# Designing a nanobody against Tse2

The target is the Tse2 ADP-ribosyltransferase toxin domain-containing protein from Pseudomonadota.

Target sequence: MFPMEFYILPEELFRLGNSTSPKLANVRARDVDIIEINGIKVIIANGKGISVFDKVGINESPMTGWAWRFAPNTRPPVGLKMVQDKPHHYCISPACNMPVDKYKGLLEEMALIATRVFKKEGKFA

Starting nanobody, numbered sequentially along its chain: QLQLVESGGGLVQAGGSMRLSCAASRNIANLVSGWHRQAPGKQRELVAKILRDAIKYADSVKGRFTISRDNTKNTVYLQMNSLKVEDTAVYYCAAENLRLGKEYWGQGTQVTVSS

Structure prediction before any mutation:
Amino acid sequence: MFPMEFYILPEELFRLGNSTSPKLANVRARDVDIIEINGIKVIIANGKGISVFDKVGINESPMTGWAWRFAPNTRPPVGLKMVQDKPHHYCISPACNMPVDKYKGLLEEMALIATRVFKKEGKFA
Amino acid sequence: QLQLVESGGGLVQAGGSMRLSCAASRNIANLVSGWHRQAPGKQRELVAKILRDAIKYADSVKGRFTISRDNTKNTVYLQMNSLKVEDTAVYYCAAENLRLGKEYWGQGTQVTVSS
């Protein structure tokens, strides 16, 4: 039953990025909910976050780019959790409310442990 | 604006150990930092990189090499154990600001592993 939460990756997961980065720290307004407290932007821990996909999800995507792989049983940096909100799709979510800059920093740490594995061509991948 | 200076390289017997140091001219705590190497006739390859508590190693060095850092000294270390002749290369210290896409490189230090 969705959503499901994990503190260890339950399977291999993928992120489309460019040749040098999985682009995890490129947080867009649609990726998270933000409130402002005393001039500090804070992300609300509500299961939203940066998207990653299992093998089925990455293969079904119409997008192209370099695929970056996270191994199964990888532990995200402390402060992050995985939220599966639907089949084949996960969010790398804050485990608690936190400043936007802290969330981006944790995503940079997460990105460091990814391995670039292949370039996904549209219908040829 | 950021200078990286490697030290600690030299000649070592196979099976031996060596520690490389990389001194940065300013704070690098928020930069990805690490080590690459280039053997003669080969492309430069990642050896290890670190950002805070996150660490990644090349498969060829896992279990033998350890990266660490001392933020009070702005220094990154590479402890190399169980050295093999194929570890012979010029080792480069590198730092990267991921948000700016900016890279900084040292001039390299030679490591030679004799059989």
């Amino acid at each position: 039953m969705f959503p499901m939460e994990f503190y260890i990756l339950p399977e291999e997961l993928f992120r489309l990025g460019n040749s040098t980065s999985p682009k995890l720290a490129n947080v867009r307004a649609r990726d998270v909910d933000i409130i402002e407290i005393n001039g500090i932007k804070v992300i609300i821990a509500n299961g939203k976050g940066i998207s990653v996909f299992d093998k089925v999800g990455i293969n079904e995507s119409p997008m192209t780019g370099w695929a970056w792989r996270f191994a199964p049983n990888t532990r995200p940096p402390v402060g992050l959790k995985m939220v599966q909100d639907k089949p084949h799709h996960y969010c790398i979510s804050p485990a608690c409310n936190m400043p936007v800059d802290k969330y981006k920093g944790l995503l940079e740490e997460m990105a460091l442990i990814a391995t670039r594995v292949f370039k996904k061509e549209g219908k040829f991948a | 604006q950021l200078q990286l200076v490697e030290s600690g390289g030299g000649l070592v017997q196979a099976g031996g150990s060596m520690r490389l140091s990389c001194a940065a001219s300013r704070n690098i705590a928020n930069l990805v930092s690490g080590w690459h190497r280039q053997a003669p006739g080969k492309q430069r390859e990642l050896v290890a990189k670190i950002l805070r508590d996150a660490i990644k190693y090349a498969d060829s060095v896992k279990g033998r090499f350890t990266i660490s850092r001392d933020n009070t000294k702005n220094t990154v270390y590479l402890q190399m154990n169980s050295l093999k002749v194929e570890d012979t290369a010029v080792y480069y210290c590198a730092a990267e600001n991921l948000r700016l896409g900016k890279e900084y490189w040292g001039q390299g230090t030679q490591v030679t592993v004799s059989s």

All structures and effects on binding here are a prediction model's estimates, presumably reasonable but never measured.

## CDR loops along the target's helix and loop

Q: Round 1 makes binder changes I50→Y and R99→N. I50 in CDR2 grazes target L112, while R99 in CDR3 forms salt bridges with target D101 and E108. Is the binder predicted to attach better than before?

A: No, it is predicted to attach far less well, and the starting design remains the reference. No reliable pose emerges. Neutral asparagine cannot form salt bridges with this acidic helix, a plausible cause, but the bulky tyrosine may also contribute.

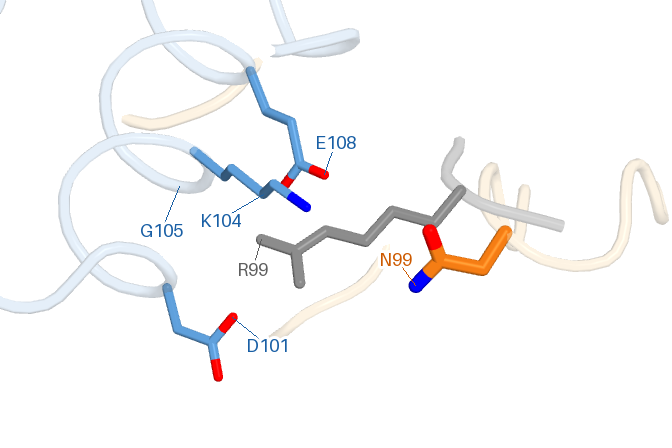
R99→N laid onto the earlier pose, with the old side chain gray, the new one orange, and target D101, K104, G105 and E108 blue. Each close-up shows one of several predicted models, with close polar atoms joined by dashes; the text goes by what most predictions agree on, which may be fewer bonds.

Q: Round 2 tries G101→D in the binder's CDR3, where glycine has no lasting target contact. Would ordering it be expected to give a better binder?

A: No, an equivalent one is predicted, and the reference stays. The aspartate only brushes target N18 and T20, probably too lightly to matter in this pose.

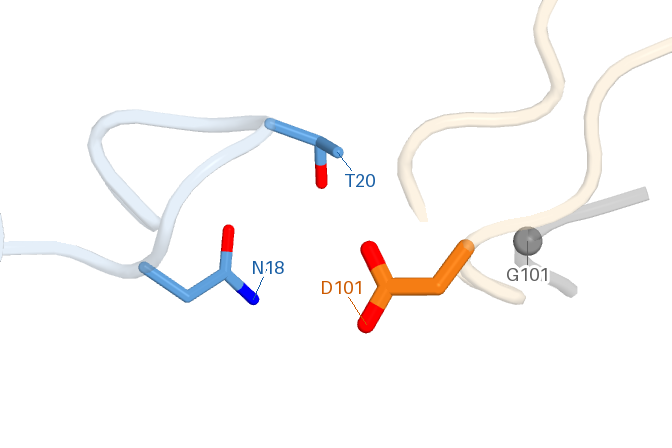
Binder G101→D beside target N18 and T20.

Q: Round 3 pairs binder A29→G in CDR1 with D53→S in CDR2. A29 has no settled contact, and D53 just reaches target E109. Would you keep the variant or drop it?

A: Either way, predicted binding hardly shifts, and neither change is carried forward. S53 hydrogen-bonds to target E109. Replacing an acid near another acid looks sensible, but the new bond brings no evident gain in this pairing.

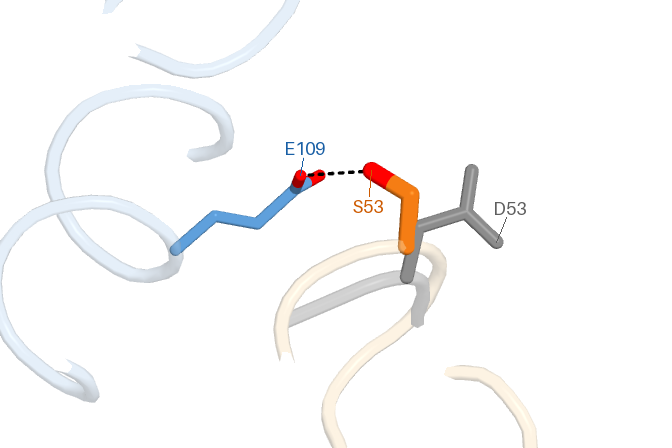
D53→S beside target E109.

Q: Round 4 makes A54→L in the binder's CDR2, where alanine rests against target E109 and L112. Would this likely compromise the binder's hold?

A: Unlikely; the hold is predicted to tighten, and this becomes the reference. L54 lies against target E109, and the pose shifts. Binder Q43 now meets target W66, binder L51 meets target L112, and binder E96 hydrogen-bonds to target T20. Meanwhile binder V32 and K49 leave target L112, and L51 leaves target E109. The larger side chain may help by reseating the nanobody more than through its own contact.

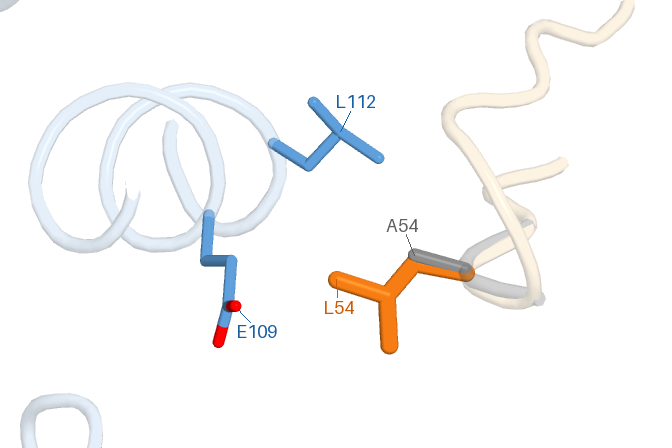
A54→L near target E109 and L112, with the old binder laid onto the new pose.

Q: Round 5 tries L100→E in the binder's CDR3, where leucine skims target N26. What is the predicted verdict: tighter, looser or the same?

A: About the same, so the reference stands. Glutamate skims target N26 too, suggesting that this position is too peripheral for charge or hydrophobicity to count for much.

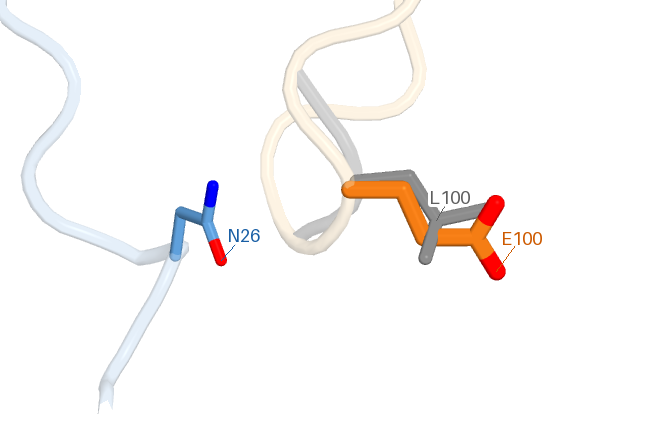
L100→E beside target N26.

Q: Round 6 combines binder L51→Y and E96→D. L51 sits against target E108 and L112, and E96 hydrogen-bonds to target T20. Does the modelled binder attach better afterward?

A: No, it is predicted to attach far less well, and both changes are discarded. There is no trustworthy pose to inspect. Tyrosine may crowd the helix, or the shorter aspartate may fall short of target T20; this round cannot separate the two.

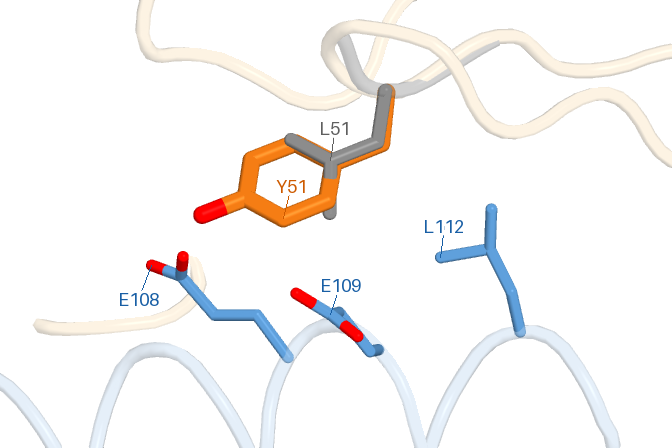
L51→Y laid onto the earlier pose, near target E108, E109 and L112.

## CDR1, CDR3 and the target's N18–N26 loop

Q: Round 7 makes N30→S in the binder's CDR1, at a position without steady target contact. Should ordering it yield a better binder?

A: No, the prediction is for an equivalent binder, and the reference keeps N30. Serine finds no partner either. Elsewhere, binder E103 loses a hydrogen bond to target T20, at little apparent cost.

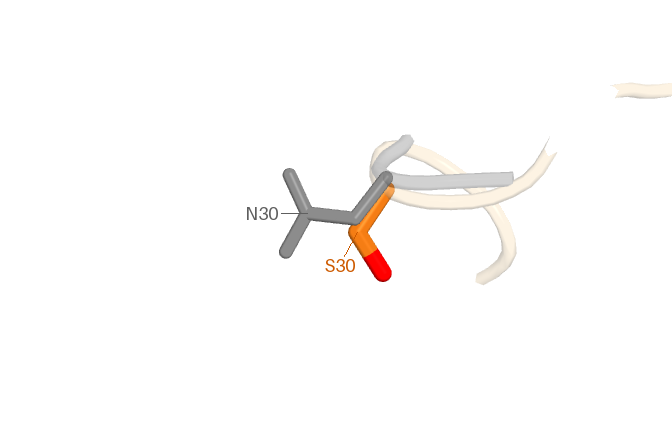
N30→S, with no target residue close enough to draw.

Q: Round 8 joins E96→I and G101→D in the binder's CDR3. E96 hydrogen-bonds to target T20, while G101 has no regular partner. Keep the variant or drop it?

A: Keep it; predicted binding improves greatly, and both changes join L54 in the reference. I96 presses against target T20, and binder D101 lies against target K23 and N26, hydrogen-bonding to N26. Isoleucine plausibly suits threonine's methyl group, while aspartate suits an amide donor and a nearby lysine. G101→D alone makes little difference in round 2, so the gain could reflect I96, the shifted pose positioning the aspartate better, or both.

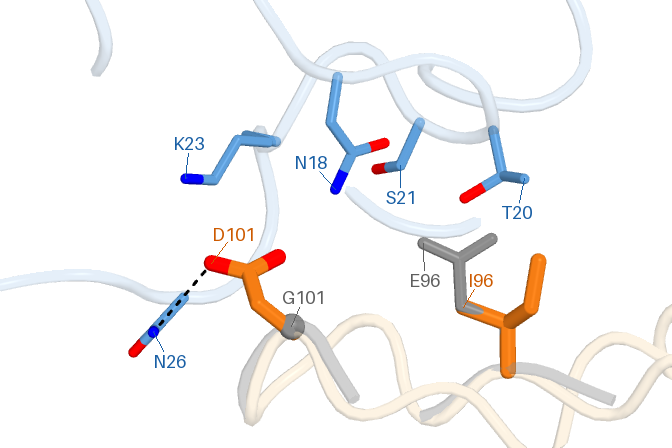
Binder G101→D and E96→I with target N18, T20, S21, K23 and N26.

## The target's helix and the binder's surrounding loops

Q: Round 9 tries binder K56→S and L98→S. K56 hydrogen-bonds to target T115 and the backbone of target L112, I113 and A114. L98 leans on target E108 and shares a backbone hydrogen bond with target N26. Is the hold likely to be compromised?

A: Yes, the predicted hold is far weaker, and the reference stays. S56 merely grazes target L112. S98 keeps the backbone bond and hydrogen-bonds to target E108, while binder L54 gains contact with target L112. Serine lacks the reach and charge that let lysine cap the carbonyls at the helix's end, a likely cost, though losing leucine's packing may matter too.

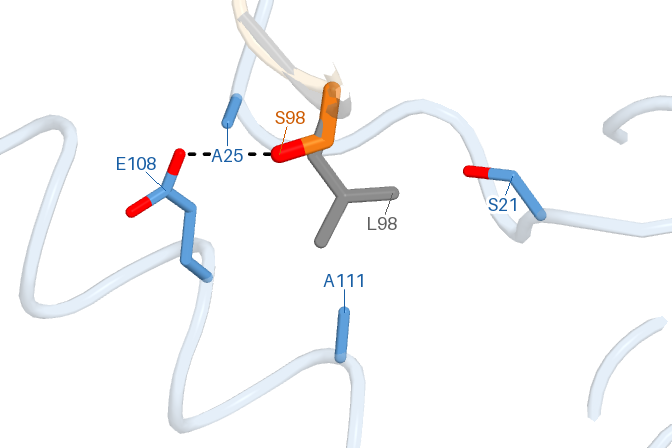
L98→S among target S21, A25, E108 and A111.

Q: Round 10 repeats binder N30→S on the present reference, where N30 still lacks a stable contact. Is modelled binding tighter, looser or the same?

A: Essentially the same, and the change is not adopted. S30 also stays clear of the target, consistent with a position outside the interface.

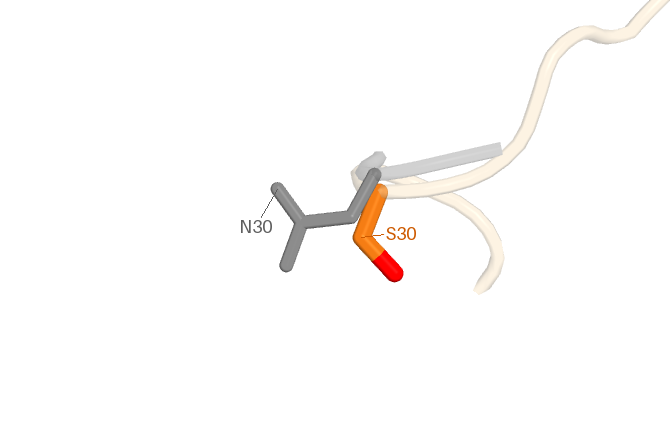
N30→S, with no target residue near enough to appear.

Q: Round 11 pairs binder L54→M with E103→D. L54 rests on target E109; E103 hydrogen-bonds to target N18 and T20 and sits against T20. Is attachment predicted to improve?

A: No, it is about as before, so the reference stands. M54 reaches both target E109 and L112. D103 keeps the contacts with target T20 but not N18, and binder K56 loses its bond to the target L112 backbone. Both swaps are conservative, and small gains and losses may cancel.

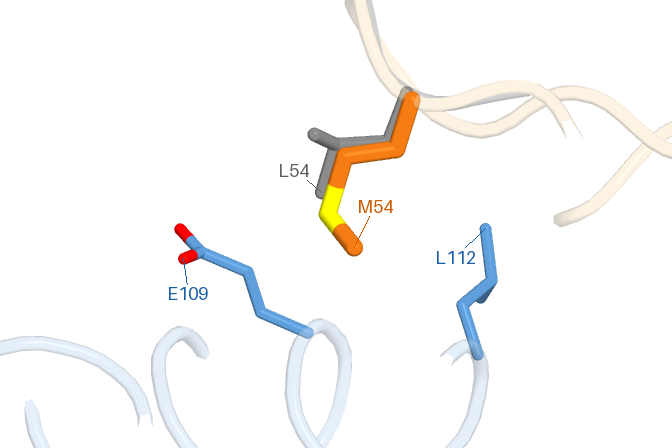
L54→M beside target E109 and L112.

## Contacts spanning the target's loop and helix

Q: Round 12 makes binder D101→H. The aspartate nestles against target K23 and N26 and hydrogen-bonds to N26. Would ordering this be expected to give a better binder?

A: No, a far worse one is predicted, and the aspartate stays. Histidine still meets target K23 but loses N26. Binder L98 also loses its backbone bond to target N26, and binder K56 its bond to target L112. This single change suggests that a compact, negative hydrogen-bond acceptor fits here much better than a larger, mostly neutral ring.

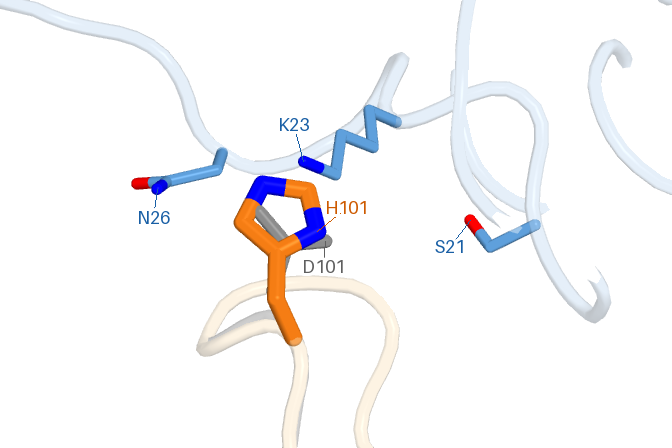
Binder D101→H with target S21, K23 and N26.

Q: Round 13 combines binder L98→S and R99→N. L98 contacts target E108 and the backbone of target N26. R99 forms salt bridges with target D101 and E108, bonds to that aspartate's backbone, and lies along target K104 and E108. Would you keep this pair or drop it?

A: Drop it; predicted binding suffers badly, with no dependable pose. Lost charge pairing and lost packing are both plausible causes. Each change also appears in an earlier poor variant, but neither is tested alone.

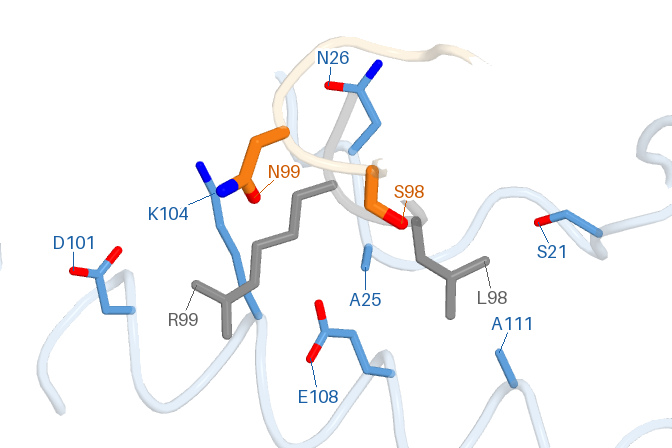
R99→N and L98→S laid onto the earlier pose, near target N26, D101, K104 and E108.

Q: Round 14 tries binder I96→L and D101→G. I96 touches target T20, and the aspartate engages target K23 and N26. Would these changes likely compromise the hold?

A: Yes, the predicted hold weakens greatly, and the reference is unchanged. The binder cannot be placed with confidence. Glycine has no side chain to offer the target loop, although this round alone cannot rule out an effect of leucine's different branching.

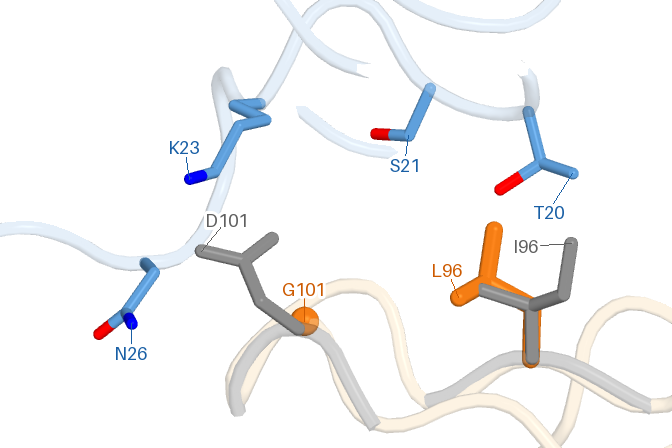
Binder D101→G and I96→L laid onto the earlier pose, near target T20, S21, K23 and N26.

Q: Round 15 makes binder I96→L alone, replacing the isoleucine against target T20. What is the computed verdict: tighter, looser or the same?

A: About the same, and I96 is retained. Leucine rests on target T20 as well, so either aliphatic shape seems to serve. This points to removal of binder D101 as the main cause of the loss in round 14.

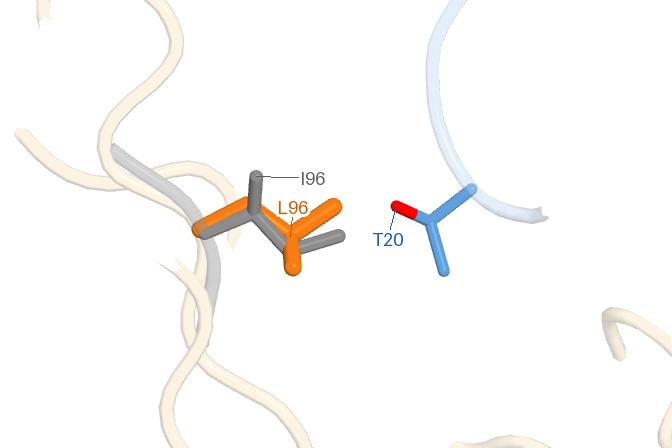
I96→L beside target T20.

Q: Round 16 pairs binder L100→E with E103→D. L100 lightly touches target N26, while E103 bonds to target N18 and T20 and lies against T20. Is the binder expected to attach better?

A: No, about as before, and neither change is kept. E100 still only brushes target N26, and D103 holds target T20 but not N18. Binder L98 loses its backbone bond to target N26, so losing that bond alone probably does not explain round 12.

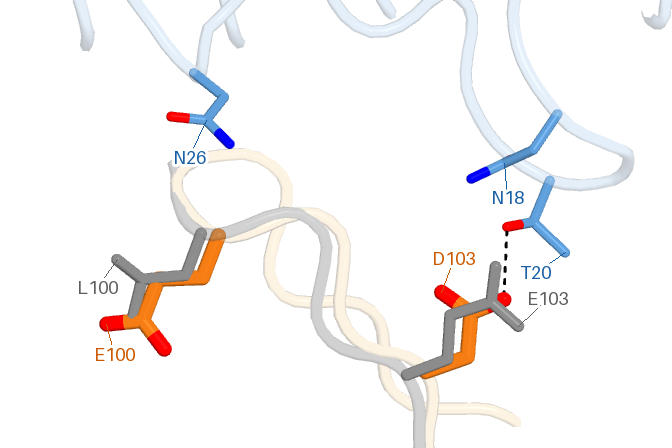
E103→D and L100→E with target N18, T20 and N26.

Q: Round 17 makes binder L51→K and D101→T. L51 lies against target E108 and L112, and the aspartate contacts target K23 and N26. Would ordering this variant give a better predicted binder?

A: No, a far worse one, so the reference stays. No convincing pose is found. Lysine may put a charge against hydrophobic target L112, and threonine removes the negative charge near target K23; either or both could be responsible.

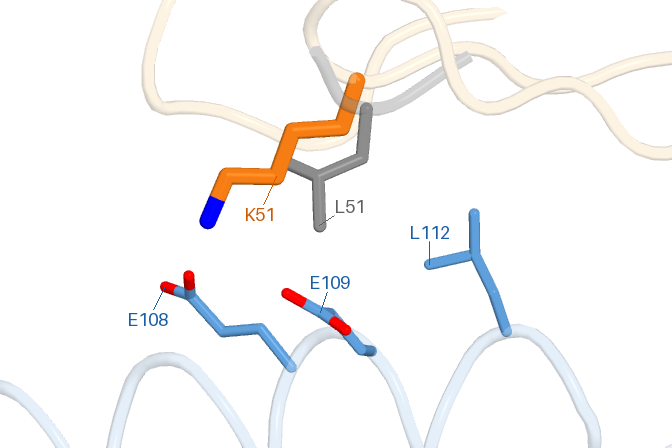
L51→K laid onto the earlier pose, near target E108, E109 and L112.

## The whole interface

The best design is the round 8 reference, carrying A54→L, E96→I and G101→D. It is predicted to bind far better than the start, with a confidently modelled interface.

Final sequence: QLQLVESGGGLVQAGGSMRLSCAASRNIANLVSGWHRQAPGKQRELVAKILRDLIKYADSVKGRFTISRDNTKNTVYLQMNSLKVEDTAVYYCAAINLRLDKEYWGQGTQVTVSS

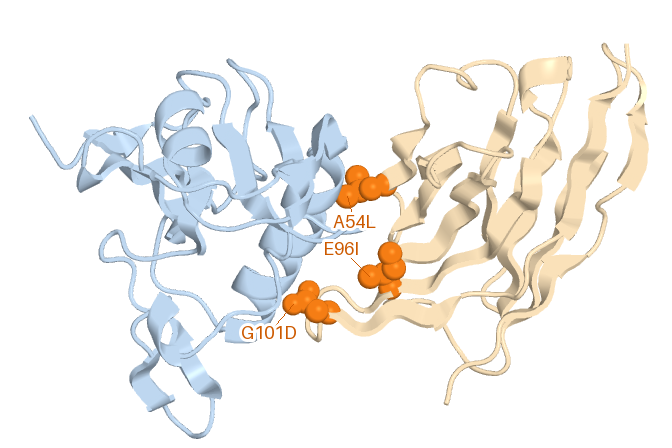
The final complex, with the target pale blue, the binder pale orange, and side chains that differ from the start as orange spheres.

Along the target's acidic helix, the predictions favor long, positive side chains mixed with aliphatic ones. Binder R52 pairs with target E108 and E109, binder R99 pairs with target D101 and E108, and binder K56 caps the helix's end. Binder L51, L98 and leucine or methionine at 54 supply the packing. Support for L51, K56, L98 and R99 comes from paired changes, and R52 is untested.

At the target's loop, they favor aspartate at binder 101 facing target K23 and N26, isoleucine or leucine at binder 96 against target T20, and either acid at binder 103. The binder's framework adds untested contacts from Q43, R44 and W105 to target W66, R116 and T20, respectively.

Binder positions 29, 30, 53 and 100 appear tolerant of the changes tried. The predictions argue most directly against replacing binder D101 once it engages the loop and, less certainly, against shortening K56, L98 or R99 or placing an aromatic or charged side chain at 51.